Mutations in a nanobody designed against PhoU

The target is the phosphate-specific transport system accessory protein PhoU, from Actinomycetes bacterium.

Target sequence: MRSVFQDELDNVSQSLVDLTAMVATSMQNATTSILTSDLKLAEEVIASDEKIDEIQHDSDSRVIDIIARQQPVASDLRALVTALRIGSDLERMGDLAHHVAKIARLRHPNAAIPAELVEIVHAMGDAAVRITQKTGVVIATRDTEMALEVERDDDEMDALHRKLISALIEPTWKYGIETAIDLTLLGRYYERYADHAVSVSRRVYFLVTGKFAS

Starting nanobody, numbered sequentially along the chain: QVQLQESGGGLVQAGGSLKLSCTASGLHLSFFLMGWFRQIARKKREFVASIVGVEGSTNYLDSVKGRFIISRDDAKNTLYLQMNSLKPEDTAVYYCAAGFGLKYTPDPEKYDYWGQGTQVTVSS

The predicted pose of the binder on its target:
């Protein structure tokens, strides 16, 4: 027979997994909105940030309530504190997707992304979605090998970010300073998004192994 | 651990119907690329159908379009394949698969998790 405490822990874990799915969807839609100049989709992403914040807040409240009522110790307390930190990272990732959509809204009806950079931005969005979904599997299953995969996938995002920045600083850049600033910010949003996913995976890796991932 | 488990295979007469199920654990199938593949011995796995995204966008192999229907039940975390008007050439082992990403692909190498398979045999 499962205890009420174990059911509550499972519900917390489930809430965080649901949050990763919402965040992945937000980043996919944000990327689509900027690549296709879709104002309606951009506005939907921006509006969804409130829902993500609400879910994260409810998860934190549930964790705090469990701690107050059950007074967990040792590994149970560490797992619940880890859940709070994961929730914070996921909320930050949702906020970064929100900022991508804000660039799309700001430039509508004009394209924010020069045609020759569409493939790089598309690849950054794909990498962001994959890393988020892997993060959700790490949370759900505590798979330490997947956690290490998330760190390696961040290398792909870093390489794409360098490609994007390299295009901006070439002497043949012809799209003006405003576009270069937008793309600089965009690149940083994707890079920081991936950094937060790595942070989640490192927290789970440490929770399971007692060791920091190298 | 992510697991996919198929059920519902069996022997059926040509023209008949079967409904395959795939129960998932360790992932929420509505947030992943989900697909059905089939394999005749020693051949490559052939794409049959996929469903992806919250809106449930579907894609089908041309030869099954109109006869097969992919669907899912998010509450049960279960993927389905309704197979109607079955033909002897539909005989195969059918696999449930899940992939990272939110975009359609028929390429089996892009799917990361696979079930054990369920045999479907269509007699003439």
């Amino acid at each position: 027979m499962r205890s009420v405490f174990q059911d509550e822990l499972d519900n917390v874990s489930q809430s965080l997994v649901d949050l990763t799915a919402m965040v992945a969807t937000s980043m996919q839609n944000a990327t689509t909105s900027i690549l296709t100049s879709d104002l309606k989709l951009a506005e939907e992403v921006i509006a969804s940030d409130e829902k993500i914040d609400e879910i994260q807040h409810d998860s934190d409240s549930r964790v705090i309530d469990i701690i107050a009522r059950q007074q967990p110790v040792a590994s149970d307390l560490r797992a619940l504190v880890t859940a709070l930190r994961i929730g914070s990272d996921l909320e930050r990732m949702g906020d970064l997707a929100h900022h991508v959509a804000k660039i799309a809204r700001l430039r509508h009806p004009n394209a924010a992304i020069p045609a020759e950079l569409v493939e790089i931005v598309h690849a950054m969005g794909d990498a962001a979605v994959r890393i988020t979904q892997k993060t959700g599997v790490v949370i759900a299953t505590r798979d330490t090998e997947m956690a290490l995969e998330v760190e390696r996938d961040d290398d792909e995002m870093d390489a794409l970010h360098r490609k994007l920045i390299s295009a901006l600083i070439e002497p043949t850049w012809k799209y003006g300073i405003e576009t270069a600033i937008d793309l600089t910010l965009l690149g940083r949003y994707y890079e920081r998004y991936a950094d937060h996913a790595v942070s989640v995976s490192r927290r789970v890796y440490f929770l399971v192994t007692g060791k920091f991932a190298s | 651990q992510v697991q996919l488990q198929e059920s519902g295979g069996g022997l059926v007469q040509a023209g008949g119907s079967l409904k395959l199920s795939c129960t998932a654990s360790g992932l929420h199938l509505s947030f992943f690329l989900m697909g059905w593949f089939r394999q005749i011995a020693r051949k490559k796995r052939e794409f049959v159908a996929s469903i992806v995204g919250v809106e449930g966008s579907t894609n089908y192999l041309d030869s099954v379009k109109g006869r097969f229907i992919i669907s899912r039940d998010d509450a049960k975390n279960t993927l389905y394949l309704q197979m109607n008007s079955l033909k002897p050439e539909d005989t195969a082992v059918y696999y449930c698969a899940a992939g990272f990403g939110l975009k359609y692909t028929p390429d089996p190498e892009k799917y990361d998790y696979w079930g054990q398979g369920t045999q479907v045999t269509v007699s003439s």

All structures and binding outcomes here are computed predictions, and none has been measured in an experiment.

What does F32I, in the nanobody's CDR1, do to the starting design?

Result: It is predicted to be strongly deleterious. F32 rests against target Q133 and V137, whereas the isoleucine design has no reliable binding pose. A branched side chain may be a poor substitute for the flat ring.

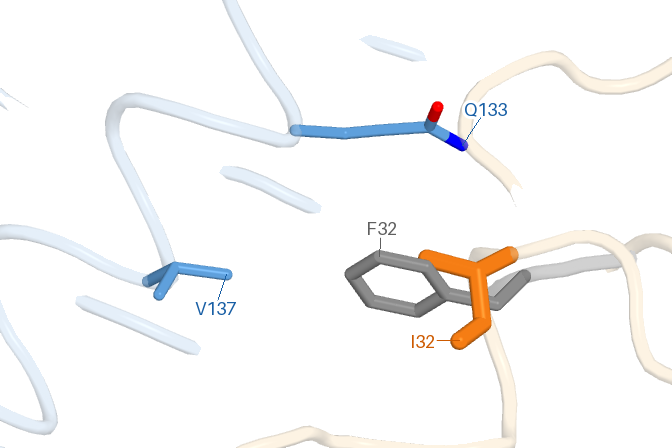
F32I with target Q133 and V137; close-ups show the old side chain in gray, the new in orange and target residues in blue. In every panel, a dashed line is a polar contact in that particular model; the text goes by what most predictions agree on, which may be fewer bonds.

How does H28Y, also in CDR1, compare with the start?

Result: It is predicted to be neutral and is not kept. Like histidine, tyrosine touches and hydrogen-bonds to target Q14. Its larger ring also reaches target V17, to no evident benefit.

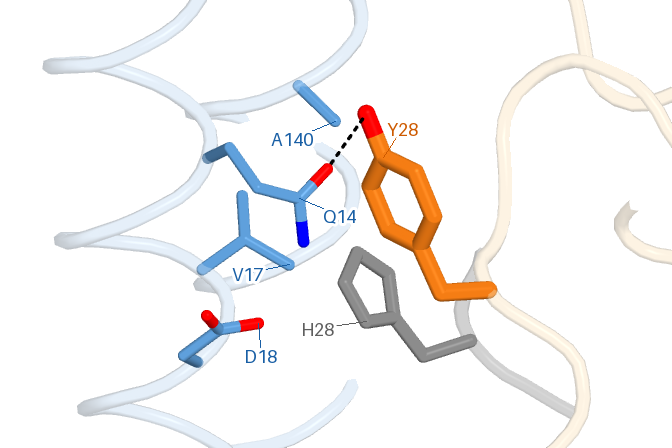
H28Y with target Q14, V17, D18 and A140.

What follows from G101H in CDR3?

Result: The design is expected to be a much weaker binder. The backbone of G101 hydrogen-bonds to target Q133, and with histidine the nanobody cannot be placed with confidence. There may be no room for a ring.

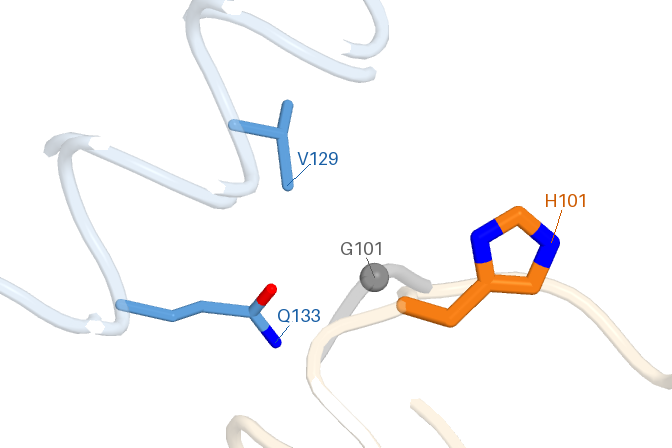
G101H with target V129 and Q133.

How does a flexible side chain, G101Q, fare there?

Result: It is expected to reduce affinity sharply. No dependable pose remains to support the bond to target Q133. The loop may need glycine's small size or its unusual backbone angles.

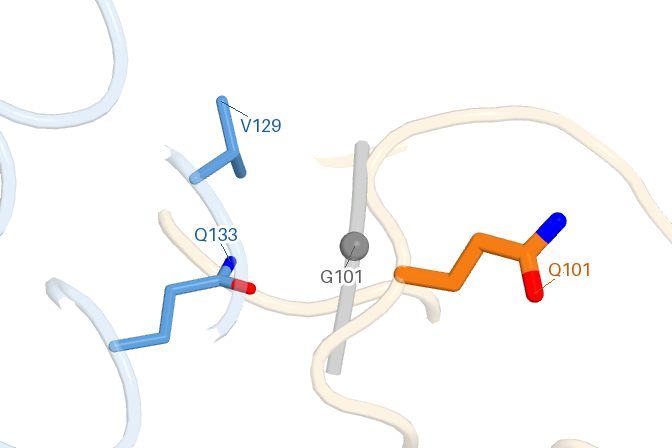
G101Q laid onto the earlier design's pose, with target V129 and Q133.

What is the effect of F31K in CDR1?

Result: The modelled interface deteriorates severely. F31 lies against target A21 and hydrogen-bonds through its backbone to target Q133, but the lysine design's placement is uncertain. A charge is probably costly beside the nonpolar alanine.

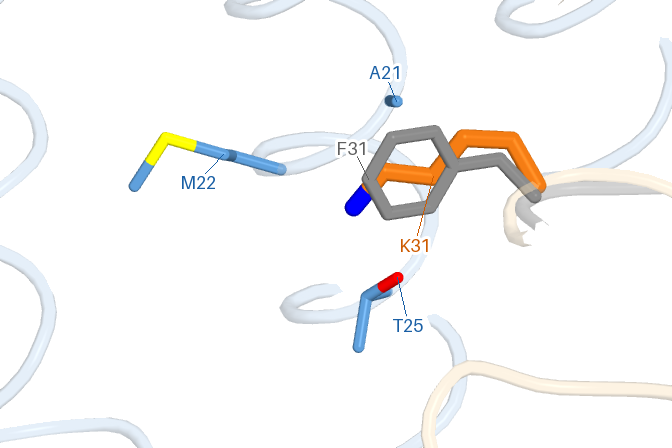
F31K laid onto the earlier design's pose, with target A21, M22 and T25.

What if F32M in CDR1 is paired with F100Q in CDR3?

Result: The pair is predicted to be highly deleterious. Both original rings touch target Q133 and V137, and F100 also reaches R130, K134 and M146. Without them no convincing pose emerges, perhaps for lack of aromatic surface, though neither mutation can be singled out.

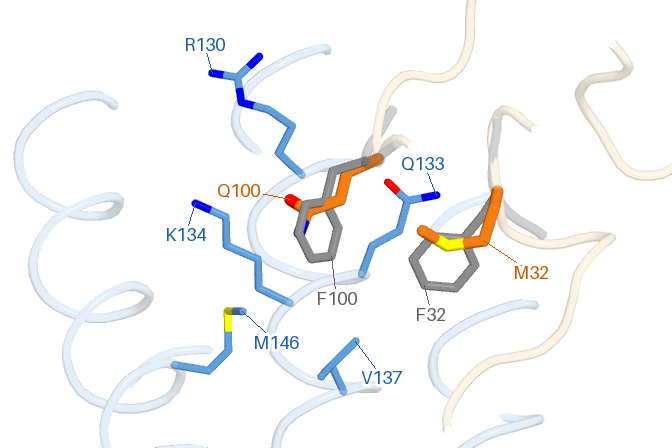
F32M and F100Q laid onto the earlier design's pose, with target R130, Q133, K134, V137 and M146.

How does the starting design respond to H28K in CDR1?

Result: The mutation is expected to enhance affinity, and this becomes the best design so far. Lysine still touches target Q14 but trades histidine's hydrogen bond there for a salt bridge with target D18. Charge pairing plausibly supplies what tyrosine did not.

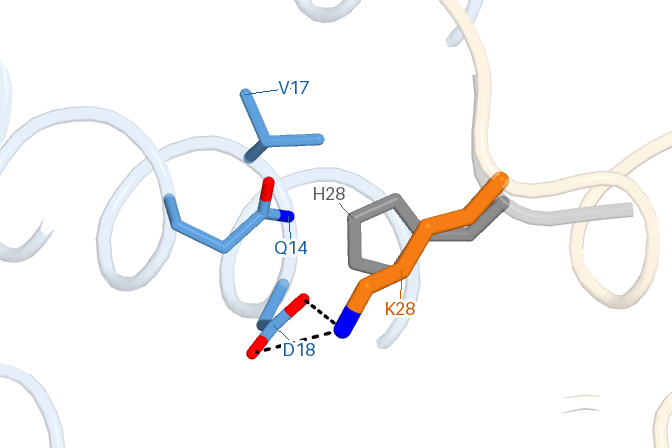
H28K with target Q14, V17 and D18.

With K28 in place, what does S30R in CDR1 do?

Result: Predicted affinity is essentially unchanged, so S30 stays. Neither serine nor arginine makes lasting contact with the target, which suggests that this added charge has no partner.

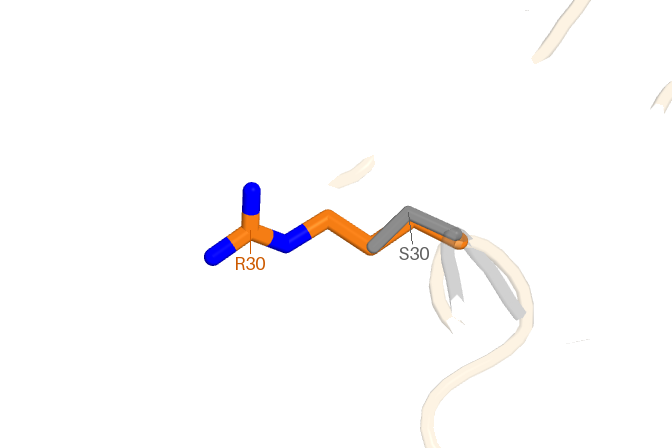
S30R, with no target residue close enough to be drawn.

What comes of combining S57R in CDR2 with F100Y in CDR3?

Result: The design is expected to be a stronger binder, and both mutations are carried forward. Position 57 has no persistent target contact before or after. Y100 keeps an aromatic ring against target R130, Q133 and K134 but loses V137 and M146 in this model. Its hydroxyl may suit the polar surroundings, yet the contacts do not explain the gain or show which mutation provides it.

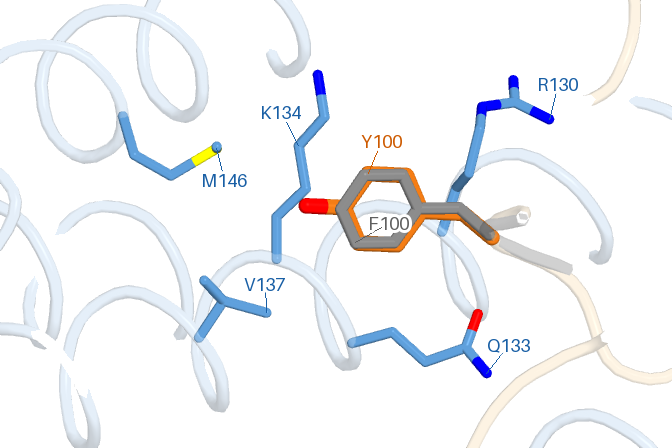
F100Y with target R130, Q133, K134, V137 and M146.

What happens when F31I is added in CDR1?

Result: The modelled interface improves, and I31 joins the best design so far. F31 had been touching target V17, D18 and A21; isoleucine retains A21 and the backbone hydrogen bond to target Q133. Elsewhere, nanobody V2, V54 and Y100 gain contact with target V137, T25 and M146, respectively. Nanobody F32 leaves target V137, and nanobody K103 loses its hydrogen bond to target H122 and salt bridge with D126. A compact hydrophobic residue may let the loops settle more favorably, without the cost of lysine's charge.

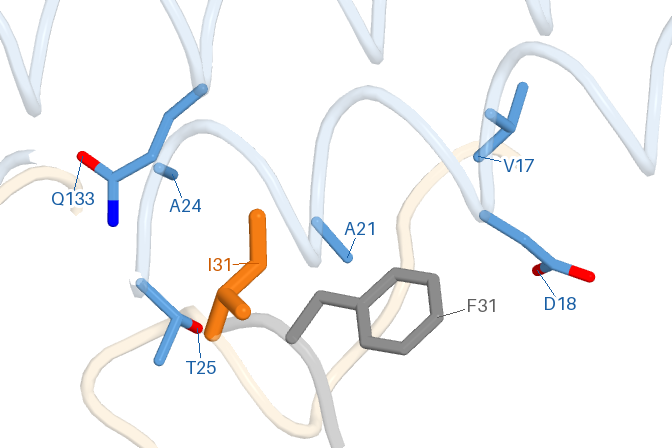
F31I with target V17, D18, A21, A24, T25 and Q133.

How do F32L in CDR1 and L102T in CDR3 fare together?

Result: They are expected to reduce affinity greatly. L32 only grazes target Q133, and position 102 moves from target Q28 and V129 to A24 and T25 as the nanobody shifts. Nanobody K28 reaches target A140, and I31 reaches target G136 and V137, but the salt bridge to D18 disappears, as do the contacts of nanobody V2 and V54. Either smaller side chain could have loosened the original fit.

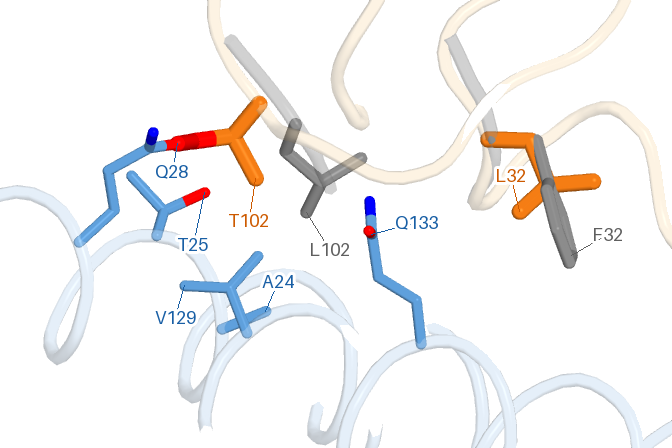
F32L and L102T, with the old binder laid onto the new pose, beside target A24, T25, Q28, V129 and Q133.

What does G101T in CDR3 do to the best design so far?

Result: A much weaker binder is expected. Glycine's backbone bond to target Q133 gives way to a complex too uncertain to interpret. Together with histidine and glutamine, threonine suggests that even a modest side chain is hard to accommodate here.

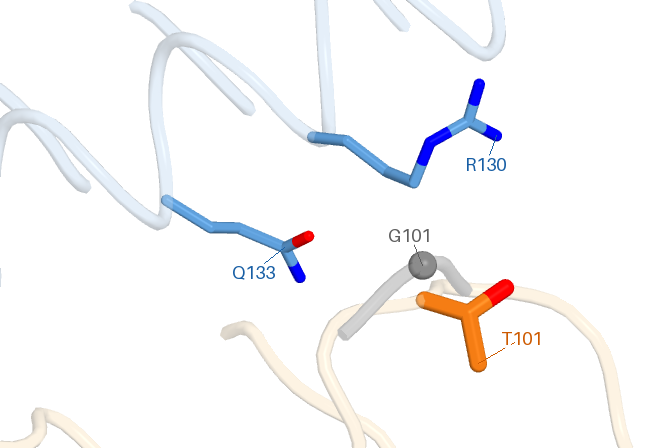
G101T laid onto the earlier design's pose, with target R130 and Q133.

What about adding a hydroxyl in CDR1 with F32Y?

Result: This is predicted to be strongly deleterious. Tyrosine keeps the contact with target Q133, hydrogen-bonds to that residue's backbone and reaches V137. These contacts do not account for the loss, although stripping water from the hydroxyl might cost more than the bond returns.

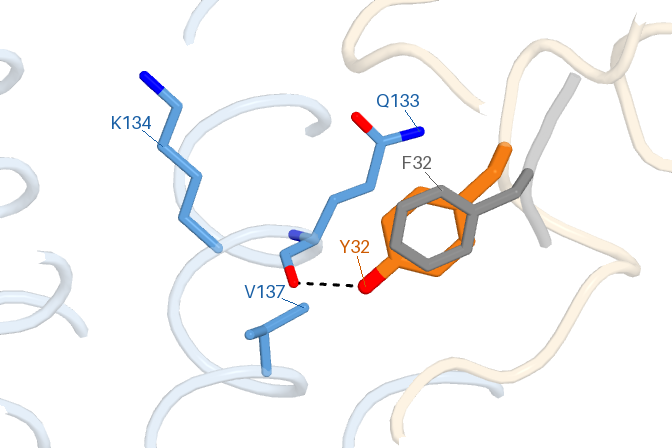
F32Y with target Q133, K134 and V137.

What is the joint effect of Y100F and L102F in CDR3?

Result: The modelled interface deteriorates greatly. F100 touches the same residues as Y100, while F102 keeps target Q28 and V129, adds T31, G125 and D126, and hydrogen-bonds through its backbone to D126. Nanobody V54 gains a backbone hydrogen bond to target Q28, and nanobody K103 meets target H122 and D126. The broader contact leaves the decline unexplained; the missing hydroxyl, the bulkier residue at 102 or both could be responsible.

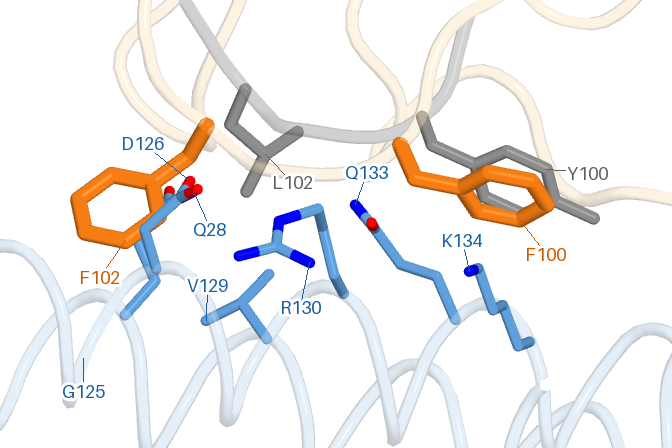
Y100F and L102F with target Q28, G125, D126, V129, R130, Q133 and K134.

How does F32I behave now that its CDR1 neighbor is I31?

Result: Again it is expected to reduce affinity sharply. Phenylalanine sits against target Q133, which isoleucine scarcely reaches. The shorter side chain apparently cannot fill the ring's place in either background.

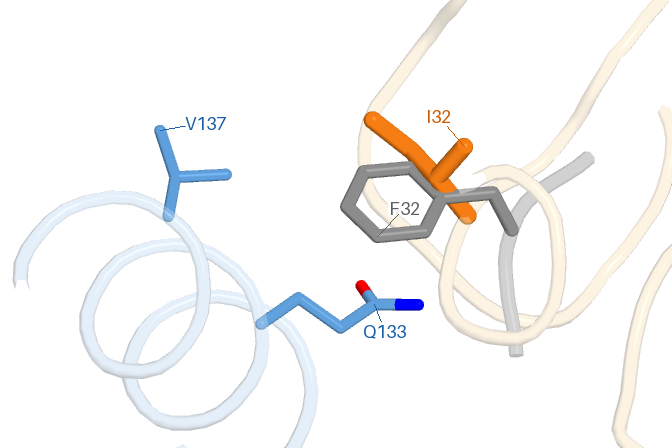
F32I with target Q133 and V137.

What happens with F32W in CDR1 and Y100D in CDR3?

Result: The design is expected to be a far weaker binder. F32 and Y100 had both met target Q133, with Y100 also covering R130, K134, V137 and M146; now no trustworthy pose is found. Tryptophan may be too large, or aspartate too short and polar despite the nearby positive charges. Their effects cannot be separated.

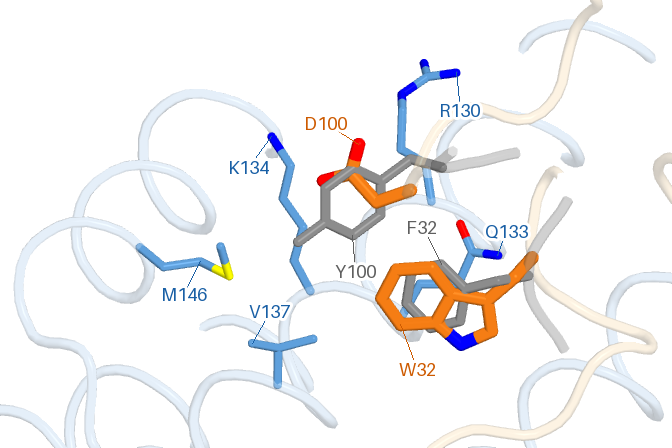
F32W and Y100D with target R130, Q133, K134, V137 and M146.

What does Y100L in CDR3 do on its own?

Result: It is predicted to be highly deleterious. Leucine maintains contact with target R130, Q133 and K134 but misses V137 and M146. Hydrophobic character alone seems insufficient, and the broad face of a ring probably fits these long target side chains better.

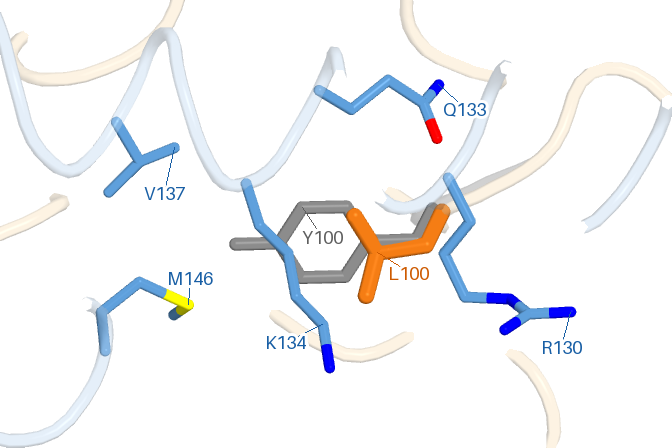
Y100L with target R130, Q133, K134, V137 and M146.

How does R57T in CDR2 affect the design?

Result: The modelled interface deteriorates, though less steeply than with Y100L. R57 brushes target Q28, whereas threonine makes no sustained contact, and nanobody V54 loses its hold on target T25. Arginine may help indirectly by positioning CDR2, and it stays.

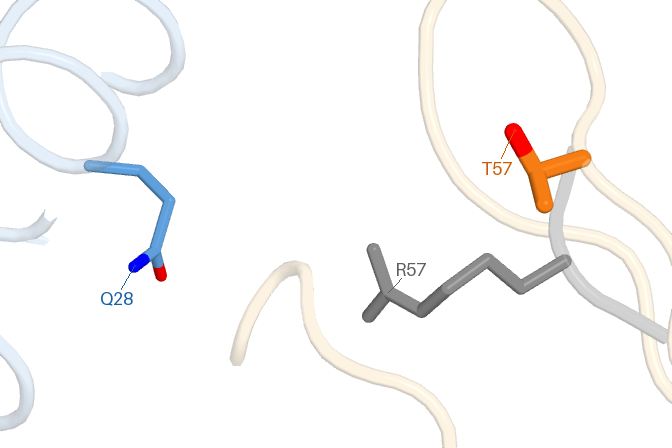
R57T with target Q28.

The best design overall carries H28K, F31I, S57R and F100Y. Its interface is modelled with confidence, and it is expected to be a much stronger binder than the start.

Final sequence: QVQLQESGGGLVQAGGSLKLSCTASGLKLSIFLMGWFRQIARKKREFVASIVGVEGRTNYLDSVKGRFIISRDDAKNTLYLQMNSLKPEDTAVYYCAAGYGLKYTPDPEKYDYWGQGTQVTVSS

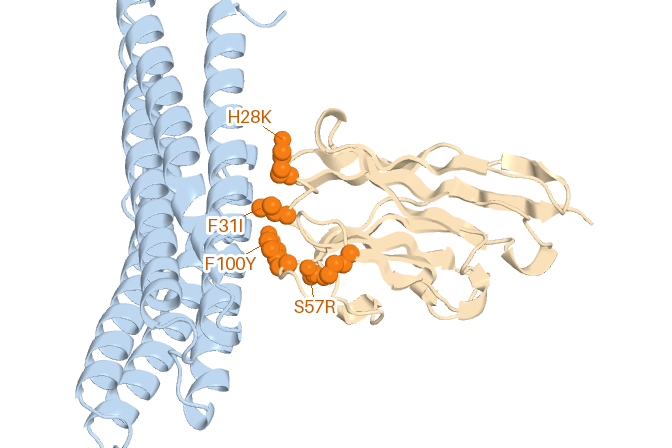
The final complex, with the target pale blue, the nanobody pale orange and side chains that differ from the start as orange spheres.

Against these PhoU helices, the predictions favor a binder whose CDR1 and CDR3 close around target Q133, with backbone hydrogen bonds from positions 31 and 101 and aromatic rings at 32 and 100. They favor phenylalanine specifically at 32, glycine at 101, and a ring such as tyrosine at 100 spanning target R130, K134, V137 and M146. Around this core, they favor lysine at 28 to pair with target D18 and a compact hydrophobic isoleucine at 31 against target A21. Arginine is preferred to threonine at 57. Leucine at 102 appears to suit target Q28 and V129, although its replacements come only in paired mutations.

The predictions argue against a side chain at 101, lysine at 31, an aliphatic residue or added hydroxyl at 32, and loss of the ring at 100. They also caution against judging by extra contacts alone, since a design can touch more of PhoU and still be predicted to bind far more weakly.